# Swapping side chains on a nanobody against an ArnR1-like protein

The target is an ArnR1-like winged helix-turn-helix domain-containing protein from Clostridium homopropionicum.

Target sequence: MVTELFLNEIYNRISYLAYLYENRTSSINYDKNRISVFNFNLLIKKGYIEVYEDNENKLVTITEKGIEFILSHIEDFKKVS

Starting nanobody, numbered sequentially along the chain: QVQLVESGGGSVQAGGSLRLSCAASGYTSGIYLMGWFRQAPGKEREGVAALRTDTGRTYYADSVKGRFTVSLDNAKNTVYLQMNSLKPEDTALYYCAALADPDDDSDDLTLTLYWGQGTQVTVSA

Predicted structure:
């Protein structure tokens, strides 16, 4: 569905950040199925997430900036699971 | 600020072909999706075709699969819609759409959806 494609991309950054917030007590491996490469790199650039890489792992952690963003919008982000 | 300029609309007989163009300009960041929507009188606007700019992957509404082809000229940031085997039910105002970062430095994480002014396609029996 073309309409769903546009809607999913508009909110992809926020829904991914909410997922990381709910799992913030552990590092999560990067999952291309949850976020596009463009959106993932933007979150890094803007300081919402940090990435630690070794040989075969790309571990992702939400930053304080990311946590603060989610907390200020908490009601909207609870709809994402 | 992103601006979308459509062209190529017109009138054709059923079975005919038209090629729509939509040129994007004024963007400071990348455009992530480009595509086409349409709205016939008395109906809701519906998605027709779209293309991801990072992968080139294309998407189509079931009603146009096999007849319409969306493509992108990356050098010009221009998206095209080749419409073949046109039917009267394809008659609509066709809008170009683009999804890009907002033009300011806000911390808004949503993408901005930009629309063209629309170009009329009329298919007579």
């Amino acid at each position: 569905m073309v309409t769903e494609l546009f809607l999913n991309e508009i909110y992809n950054r926020i829904s991914y950040l909410a997922y990381l917030y709910e799992n913030r007590t552990s590092s999560i491996n990067y999952d291309k199925n949850r976020i596009s490469v463009f959106n993932f790199n933007l979150l890094i650039k803007k300081g919402y997430i940090e990435v630690y890489e070794d040989n075969e792992n790309k571990l992702v952690t939400i930053t304080e900036k990311g946590i603060e963003f989610i907390l200020s919008h908490i009601e909207d982000f609870k709809k994402v699971s | 600020q992103v601006q979308l300029v459509e062209s190529g609309g017109g009138s054709v007989q059923a079975g005919g072909s038209l090629r729509l163009s939509c040129a994007a300009s004024g963007y400071t960041s990348g455009i992530y999706l480009m595509g086409w929507f349409r709205q016939a009188p008395g109906k809701e606007r519906e998605g027709v075709a779209a293309l991801r700019t990072d992968t080139g992957r294309t998407y189509y509404a079931d009603s146009v699969k096999g007849r319409f082809t969306v493509s992108l000229d990356n050098a010009k940031n221009t998206v095209y819609l080749q419409m073949n085997s046109l039917k009267p039910e394809d008659t609509a105002l066709y809008y170009c759409a683009a999804l890009a970062d907002p033009d300011d430095d806000s911390d808004d994480l949503t993408l901005t959806l930009y629309w063209g002014q629309g170009t009329q396609v009329t298919v007579s029996a």

All structures and outcomes here are computed rather than measured, so real binding may differ.

## Arg52His/Leu111Val

What does Arg52His/Leu111Val do to the starting nanobody? It is predicted to bind worse. In the parent, CDR2's Arg52 forms a salt bridge with target Glu9, while CDR3's Leu111 rests against target Glu9 and Arg13. The candidate has no reliable pose, so neither swap can be singled out, and the parent stays.

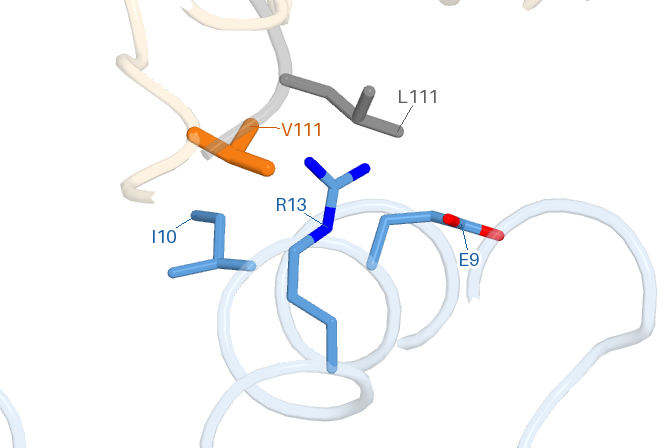
Leu111Val beside target Glu9, Ile10 and Arg13, with the old side chain gray, the new one orange and the target's residues blue. Here and below, any dashes link polar atoms that lie close in one sampled model; the description keeps to bonds found in a majority of the models.

## Tyr59Ser/Asp107Gly/Leu111Pro

How does Tyr59Ser/Asp107Gly/Leu111Pro fare? It comes out behind in the prediction, with no dependable placement on the target. Serine removes the CDR2 ring that touches target Leu5, while glycine and proline change the flexibility of CDR3. Any of these could contribute, although both candidates so far replace Leu111.

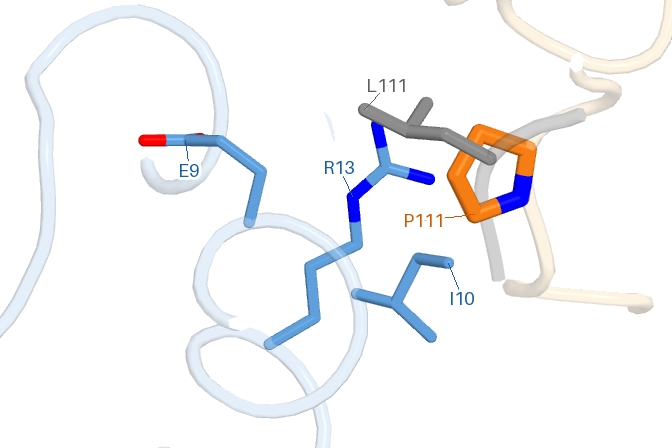
Leu111Pro with target Glu9, Ile10 and Arg13.

## Ser29Trp/Leu113Met

Does Ser29Trp/Leu113Met make a difference? Predicted affinity is about unchanged. CDR1's Ser29 has no consistent partner, whereas tryptophan reaches target Lys45. In CDR3, methionine lies against target Phe6 just as leucine does. The added contact brings no net gain, and neither swap is kept.

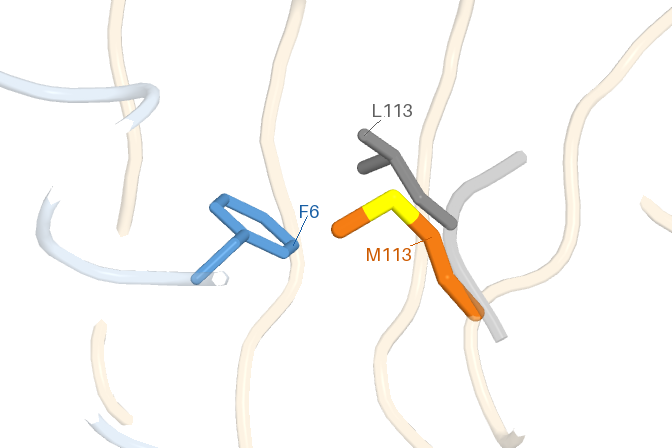
Leu113Met next to target Phe6.

## Leu33Ile/Ser106Thr/Thr110Asp

What about Leu33Ile/Ser106Thr/Thr110Asp? The combination is predicted to be damaging and yields no trustworthy pose. In the parent, CDR1's Leu33 fits against target Leu5, Phe6 and Glu9, while in CDR3, Ser106 grazes target Lys46 and Thr110 meets target Tyr11. Isoleucine's different branching or aspartate's charge may be the problem.

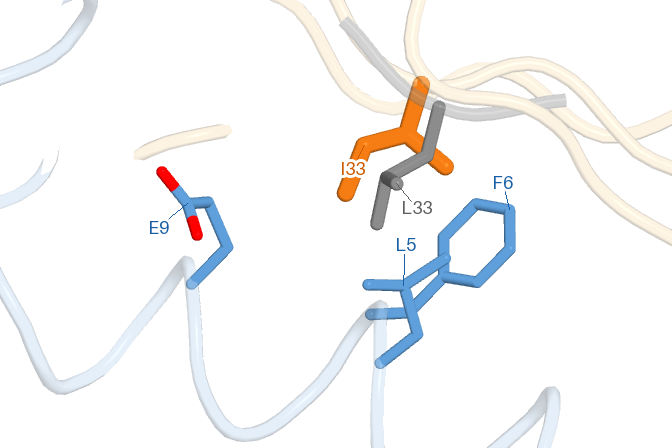
Leu33Ile among target Leu5, Phe6 and Glu9.

## Arg52His

What happens with Arg52His alone? It is predicted to be tolerated, and the parent stays. Histidine gives up the salt bridge and only brushes target Leu5 and Glu9. Binder Tyr32 loses its hydrogen bond to target Arg13 but picks up target Glu9 and Ser36. The bridge therefore seems dispensable, which points to Leu111Val, alone or in combination, as the first candidate's liability.

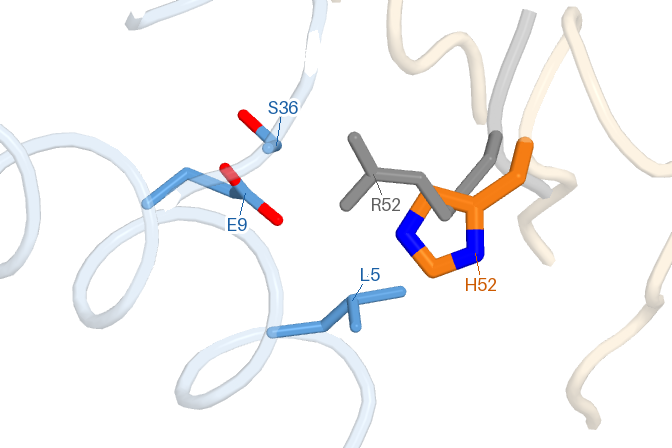
Arg52His with target Leu5, Glu9 and Ser36.

## Gly35Trp/Ala97Ile/Leu99Tyr

Where does Gly35Trp/Ala97Ile/Leu99Tyr land? Predicted affinity falls, and no convincing complex emerges. The parent's Gly35 in CDR1 skims target Phe6, and its Ala97 and Leu99 in CDR3 press against the same ring. All three swaps add bulk, plausibly crowding the space that this helix residue occupies.

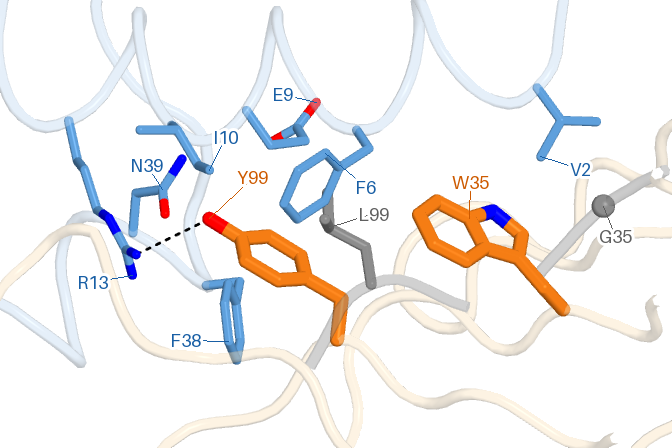
Leu99Tyr and Gly35Trp with target residues including Phe6, Glu9, Ile10 and Phe38.

## Tyr32Asn/Ala50Leu

How does Tyr32Asn/Ala50Leu compare with the parent? The modelled interaction gets weaker, and the pose is too uncertain to read. CDR1's Tyr32 normally hydrogen-bonds to target Arg13 and leans on target Phe38, while CDR2's Ala50 borders target Phe6. Asparagine offers less nonpolar surface and leucine needs more room, and either could matter.

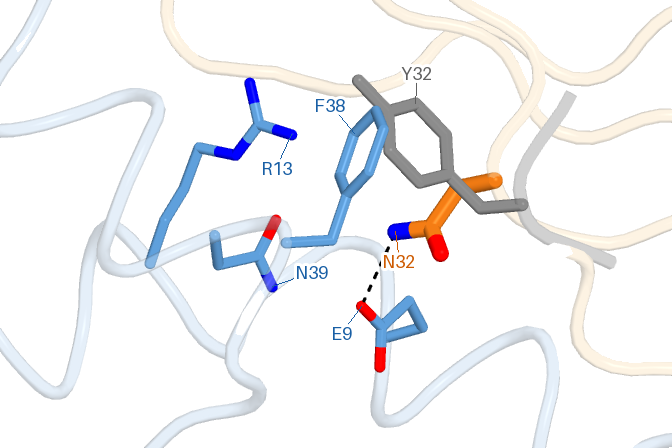
Tyr32Asn near target Glu9, Arg13, Phe38 and Asn39.

## Asp107Tyr

What does Asp107Tyr bring to CDR3? The prediction stays level, so the swap is dropped. Aspartate hardly reaches target Tyr48, Lys65 and Phe69, whereas the new residue makes a backbone hydrogen bond to target Tyr48. Meanwhile, binder Asp101 switches its salt bridge from target Arg13 to Lys45, and binder Leu109 loses target Ile14. Gains and losses appear to cancel.

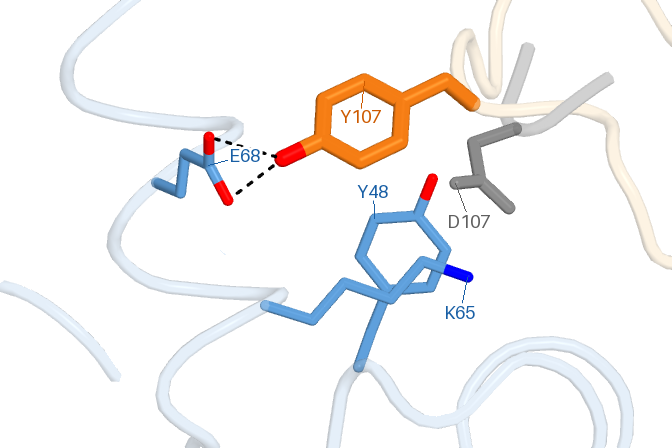
Asp107Tyr with target Tyr48, Lys65 and Glu68.

## Ala50Trp/Ser106Glu

What comes of Ala50Trp/Ser106Glu? This candidate is predicted to bind worse and lacks a credible pose. Glutamate might suit nearby target Lys46, but tryptophan puts a large ring where alanine meets target Phe6. As with Ala50Leu, crowding is a reasonable guess, though neither enlargement is tested alone.

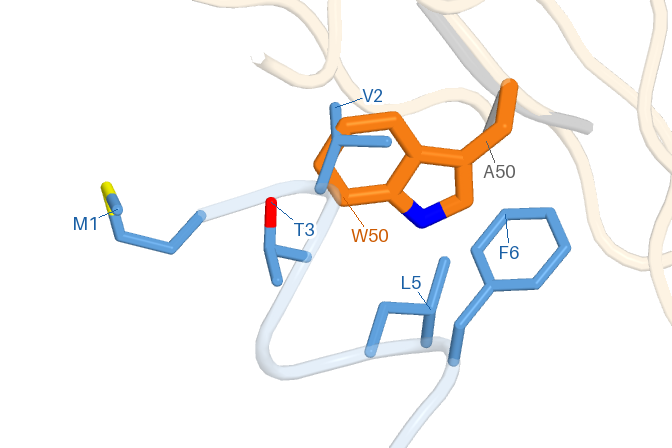
Ala50Trp laid onto the parent's pose, with target Met1, Val2, Thr3, Leu5 and Phe6.

## Arg52Lys/Thr110Leu

Does Arg52Lys/Thr110Leu shift anything? The pair is predicted to be tolerated, without displacing the parent. Lysine keeps the positive charge and the bridge to target Glu9. Leucine extends threonine's contact with target Tyr11 to Ile10 and Ile14, so this helical patch accepts a greasier side chain, though without an overall benefit here.

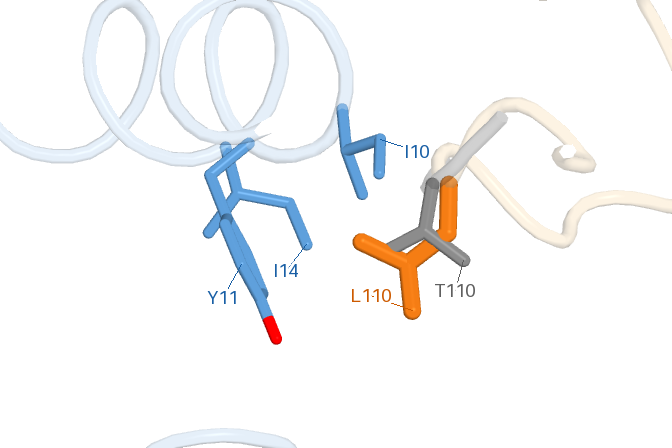
Thr110Leu against target Ile10, Tyr11 and Ile14.

## Leu99Val/Thr110Ile/Leu113Met

How do the CDR3 swaps Leu99Val/Thr110Ile/Leu113Met do together? Predicted affinity rises, and this candidate becomes the parent. Valine keeps leucine's contacts with target Phe6, Glu9 and Ile10. Isoleucine adds target Ile14 to Tyr11, and methionine adds target Ile10 to Phe6. Binder Leu111 also gains target Ile10. Better nonpolar coverage of this helix is the likely explanation, but the credit belongs to the set.

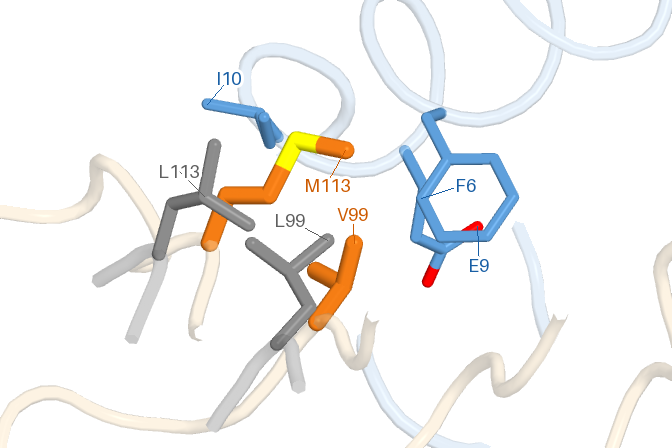
Leu99Val and Leu113Met with target Phe6, Glu9 and Ile10.

## Tyr32Pro

What is the effect of Tyr32Pro in CDR1? It is predicted to be advantageous and is carried forward. Proline keeps tyrosine's contacts with target Glu9 and Phe38 but forfeits the hydrogen bond to target Arg13, and binder Leu111 loses target Glu9. The contacts do not explain the gain. Proline's rigid ring may hold the loop in a useful shape.

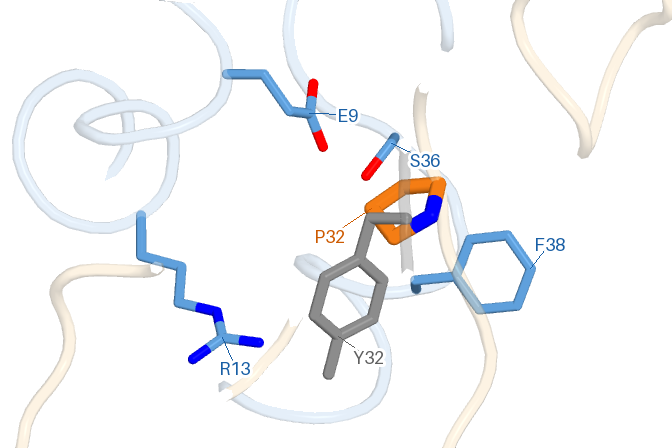
Tyr32Pro with target Glu9, Arg13, Ser36 and Phe38.

## Arg52Thr/Thr53Val/Leu109Val

And Arg52Thr/Thr53Val/Leu109Val? It falls behind the parent in the prediction. Binder Thr52 cannot bridge to target Glu9, and Val53 loses threonine's faint touch on target Phe38. CDR3's Leu109 spans target Arg13, Ile14, Leu43, Tyr48 and Phe69, while the shorter valine meets target Lys46 and makes a backbone hydrogen bond to Arg13. Since His52 is tolerated without the bridge, lost packing at position 109 is the stronger suspect.

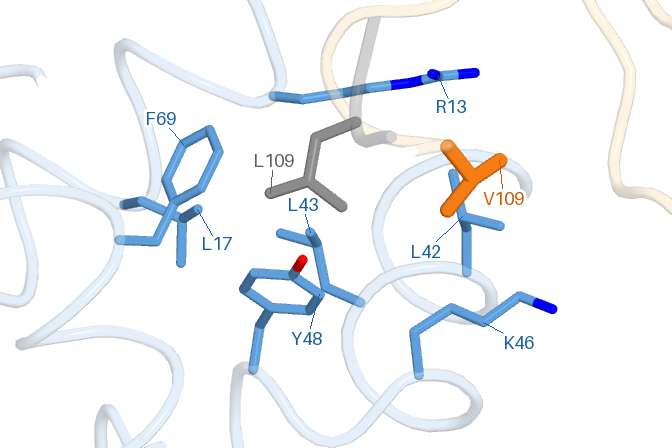
Leu109Val with target residues including Arg13, Leu43, Lys46, Tyr48 and Phe69.

## Pro32Leu/Arg52Tyr/Met113Leu

What follows from Pro32Leu/Arg52Tyr/Met113Leu? The modelled interaction gets much weaker, so all three are discarded. Both leucines keep their predecessors' partners, and tyrosine replaces the salt bridge to target Glu9 with a hydrogen bond and packing. Binder Leu33 and Val99 lose touch with that glutamate. These modest changes hardly explain so large a drop, to which losing proline's rigidity may contribute.

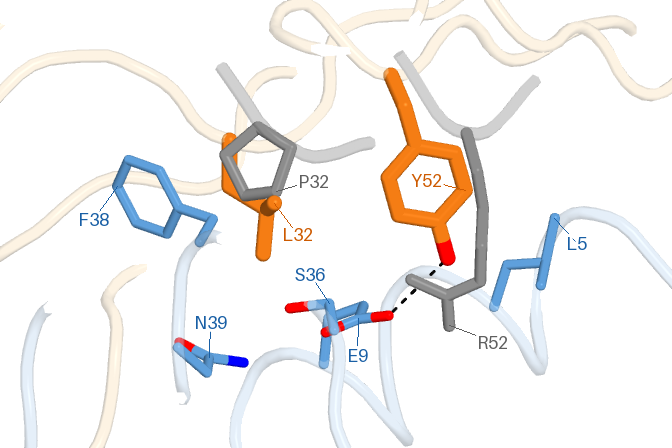
Pro32Leu and Arg52Tyr with target Leu5, Glu9, Ser36, Phe38 and Asn39.

## Ser29Trp/Arg57Thr

How does Ser29Trp/Arg57Thr turn out? It is predicted to bind better and becomes the parent. Where serine has no steady partner, tryptophan hydrogen-bonds to the backbone of target Phe38 and lies against Phe38, Asn41, Leu42 and Lys45. In CDR2, threonine drops arginine's marginal contact with target Asn33.

The tryptophan probably drives the gain, though it is not isolated. In the earlier Ser29Trp candidate it reaches only target Lys45, so its fit may depend on intervening changes such as Tyr32Pro.

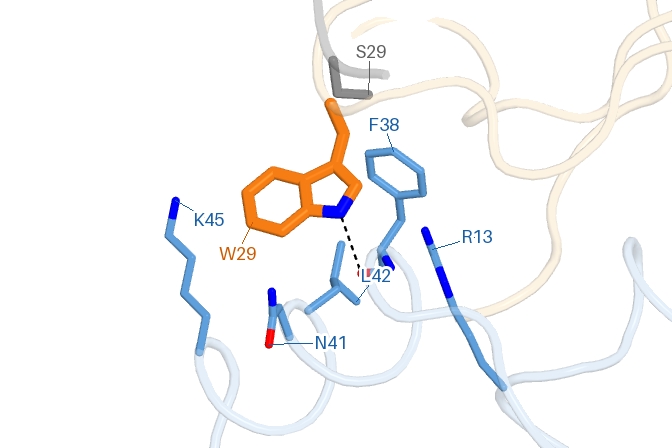
Ser29Trp with target Arg13, Phe38, Asn41, Leu42 and Lys45.

## Tyr59Trp

What does Tyr59Trp do in CDR2? Predicted affinity falls sharply, and the swap is rejected. Tryptophan still touches target Leu5, as tyrosine does, but binder Trp29 loses its packing against target Phe38, and binder Asp54 loses both its packing and its hydrogen bond with target Val37. The larger ring may shift the nanobody enough to disturb contacts elsewhere.

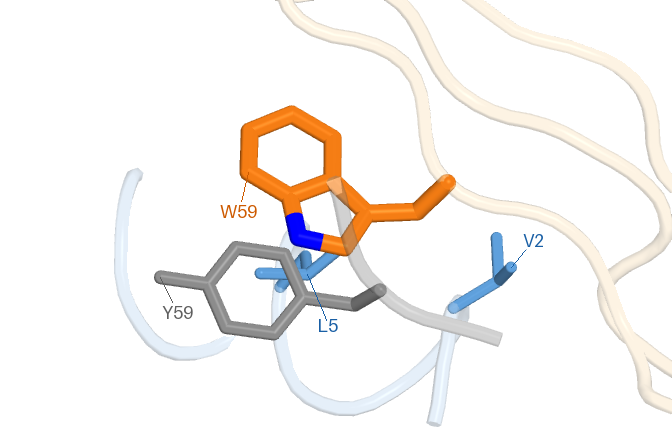
Tyr59Trp beside target Val2 and Leu5.

## What this target wants from a binder

The best design carries Ser29Trp/Tyr32Pro/Arg57Thr/Leu99Val/Thr110Ile/Leu113Met. It is predicted to bind far better than the starting nanobody, with moderate confidence in the modelled interface.

Its sequence: QVQLVESGGGSVQAGGSLRLSCAASGYTWGIPLMGWFRQAPGKEREGVAALRTDTGTTYYADSVKGRFTVSLDNAKNTVYLQMNSLKPEDTALYYCAAVADPDDDSDDLILTMYWGQGTQVTVSA

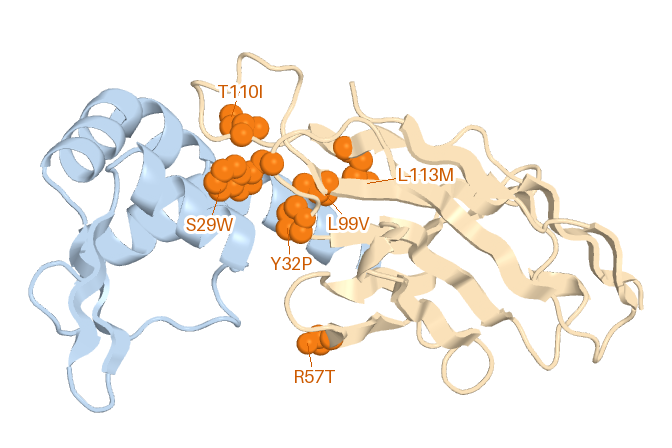
The whole final complex, with the target pale blue, the binder pale orange and the side chains that differ from the start as orange spheres.

The predictions favor a close, nonpolar fit along the target helix carrying Phe6, Ile10 and Ile14. Binder Leu33, framework Phe37, Ala50, Ala97, Val99 and Met113 surround target Phe6, with Ile110 and Leu111 continuing along the helix. Leu109 seems to need its length to reach target Leu43, Tyr48 and Phe69.

Around target Phe38, they favor a rigid proline at binder position 32 and, in that setting, tryptophan at 29, supported by Asp54. Binder Arg52 and Asp101 pair with target Glu9 and Arg13, although each of those bridges is lost in a candidate with no net predicted cost.

The clearest thing to avoid is tryptophan in place of binder Tyr59. Combined swaps also suggest caution about adding bulk at binder positions 35, 50, 97 and 99, placing aspartate at 110, or shortening Leu109 or Leu111.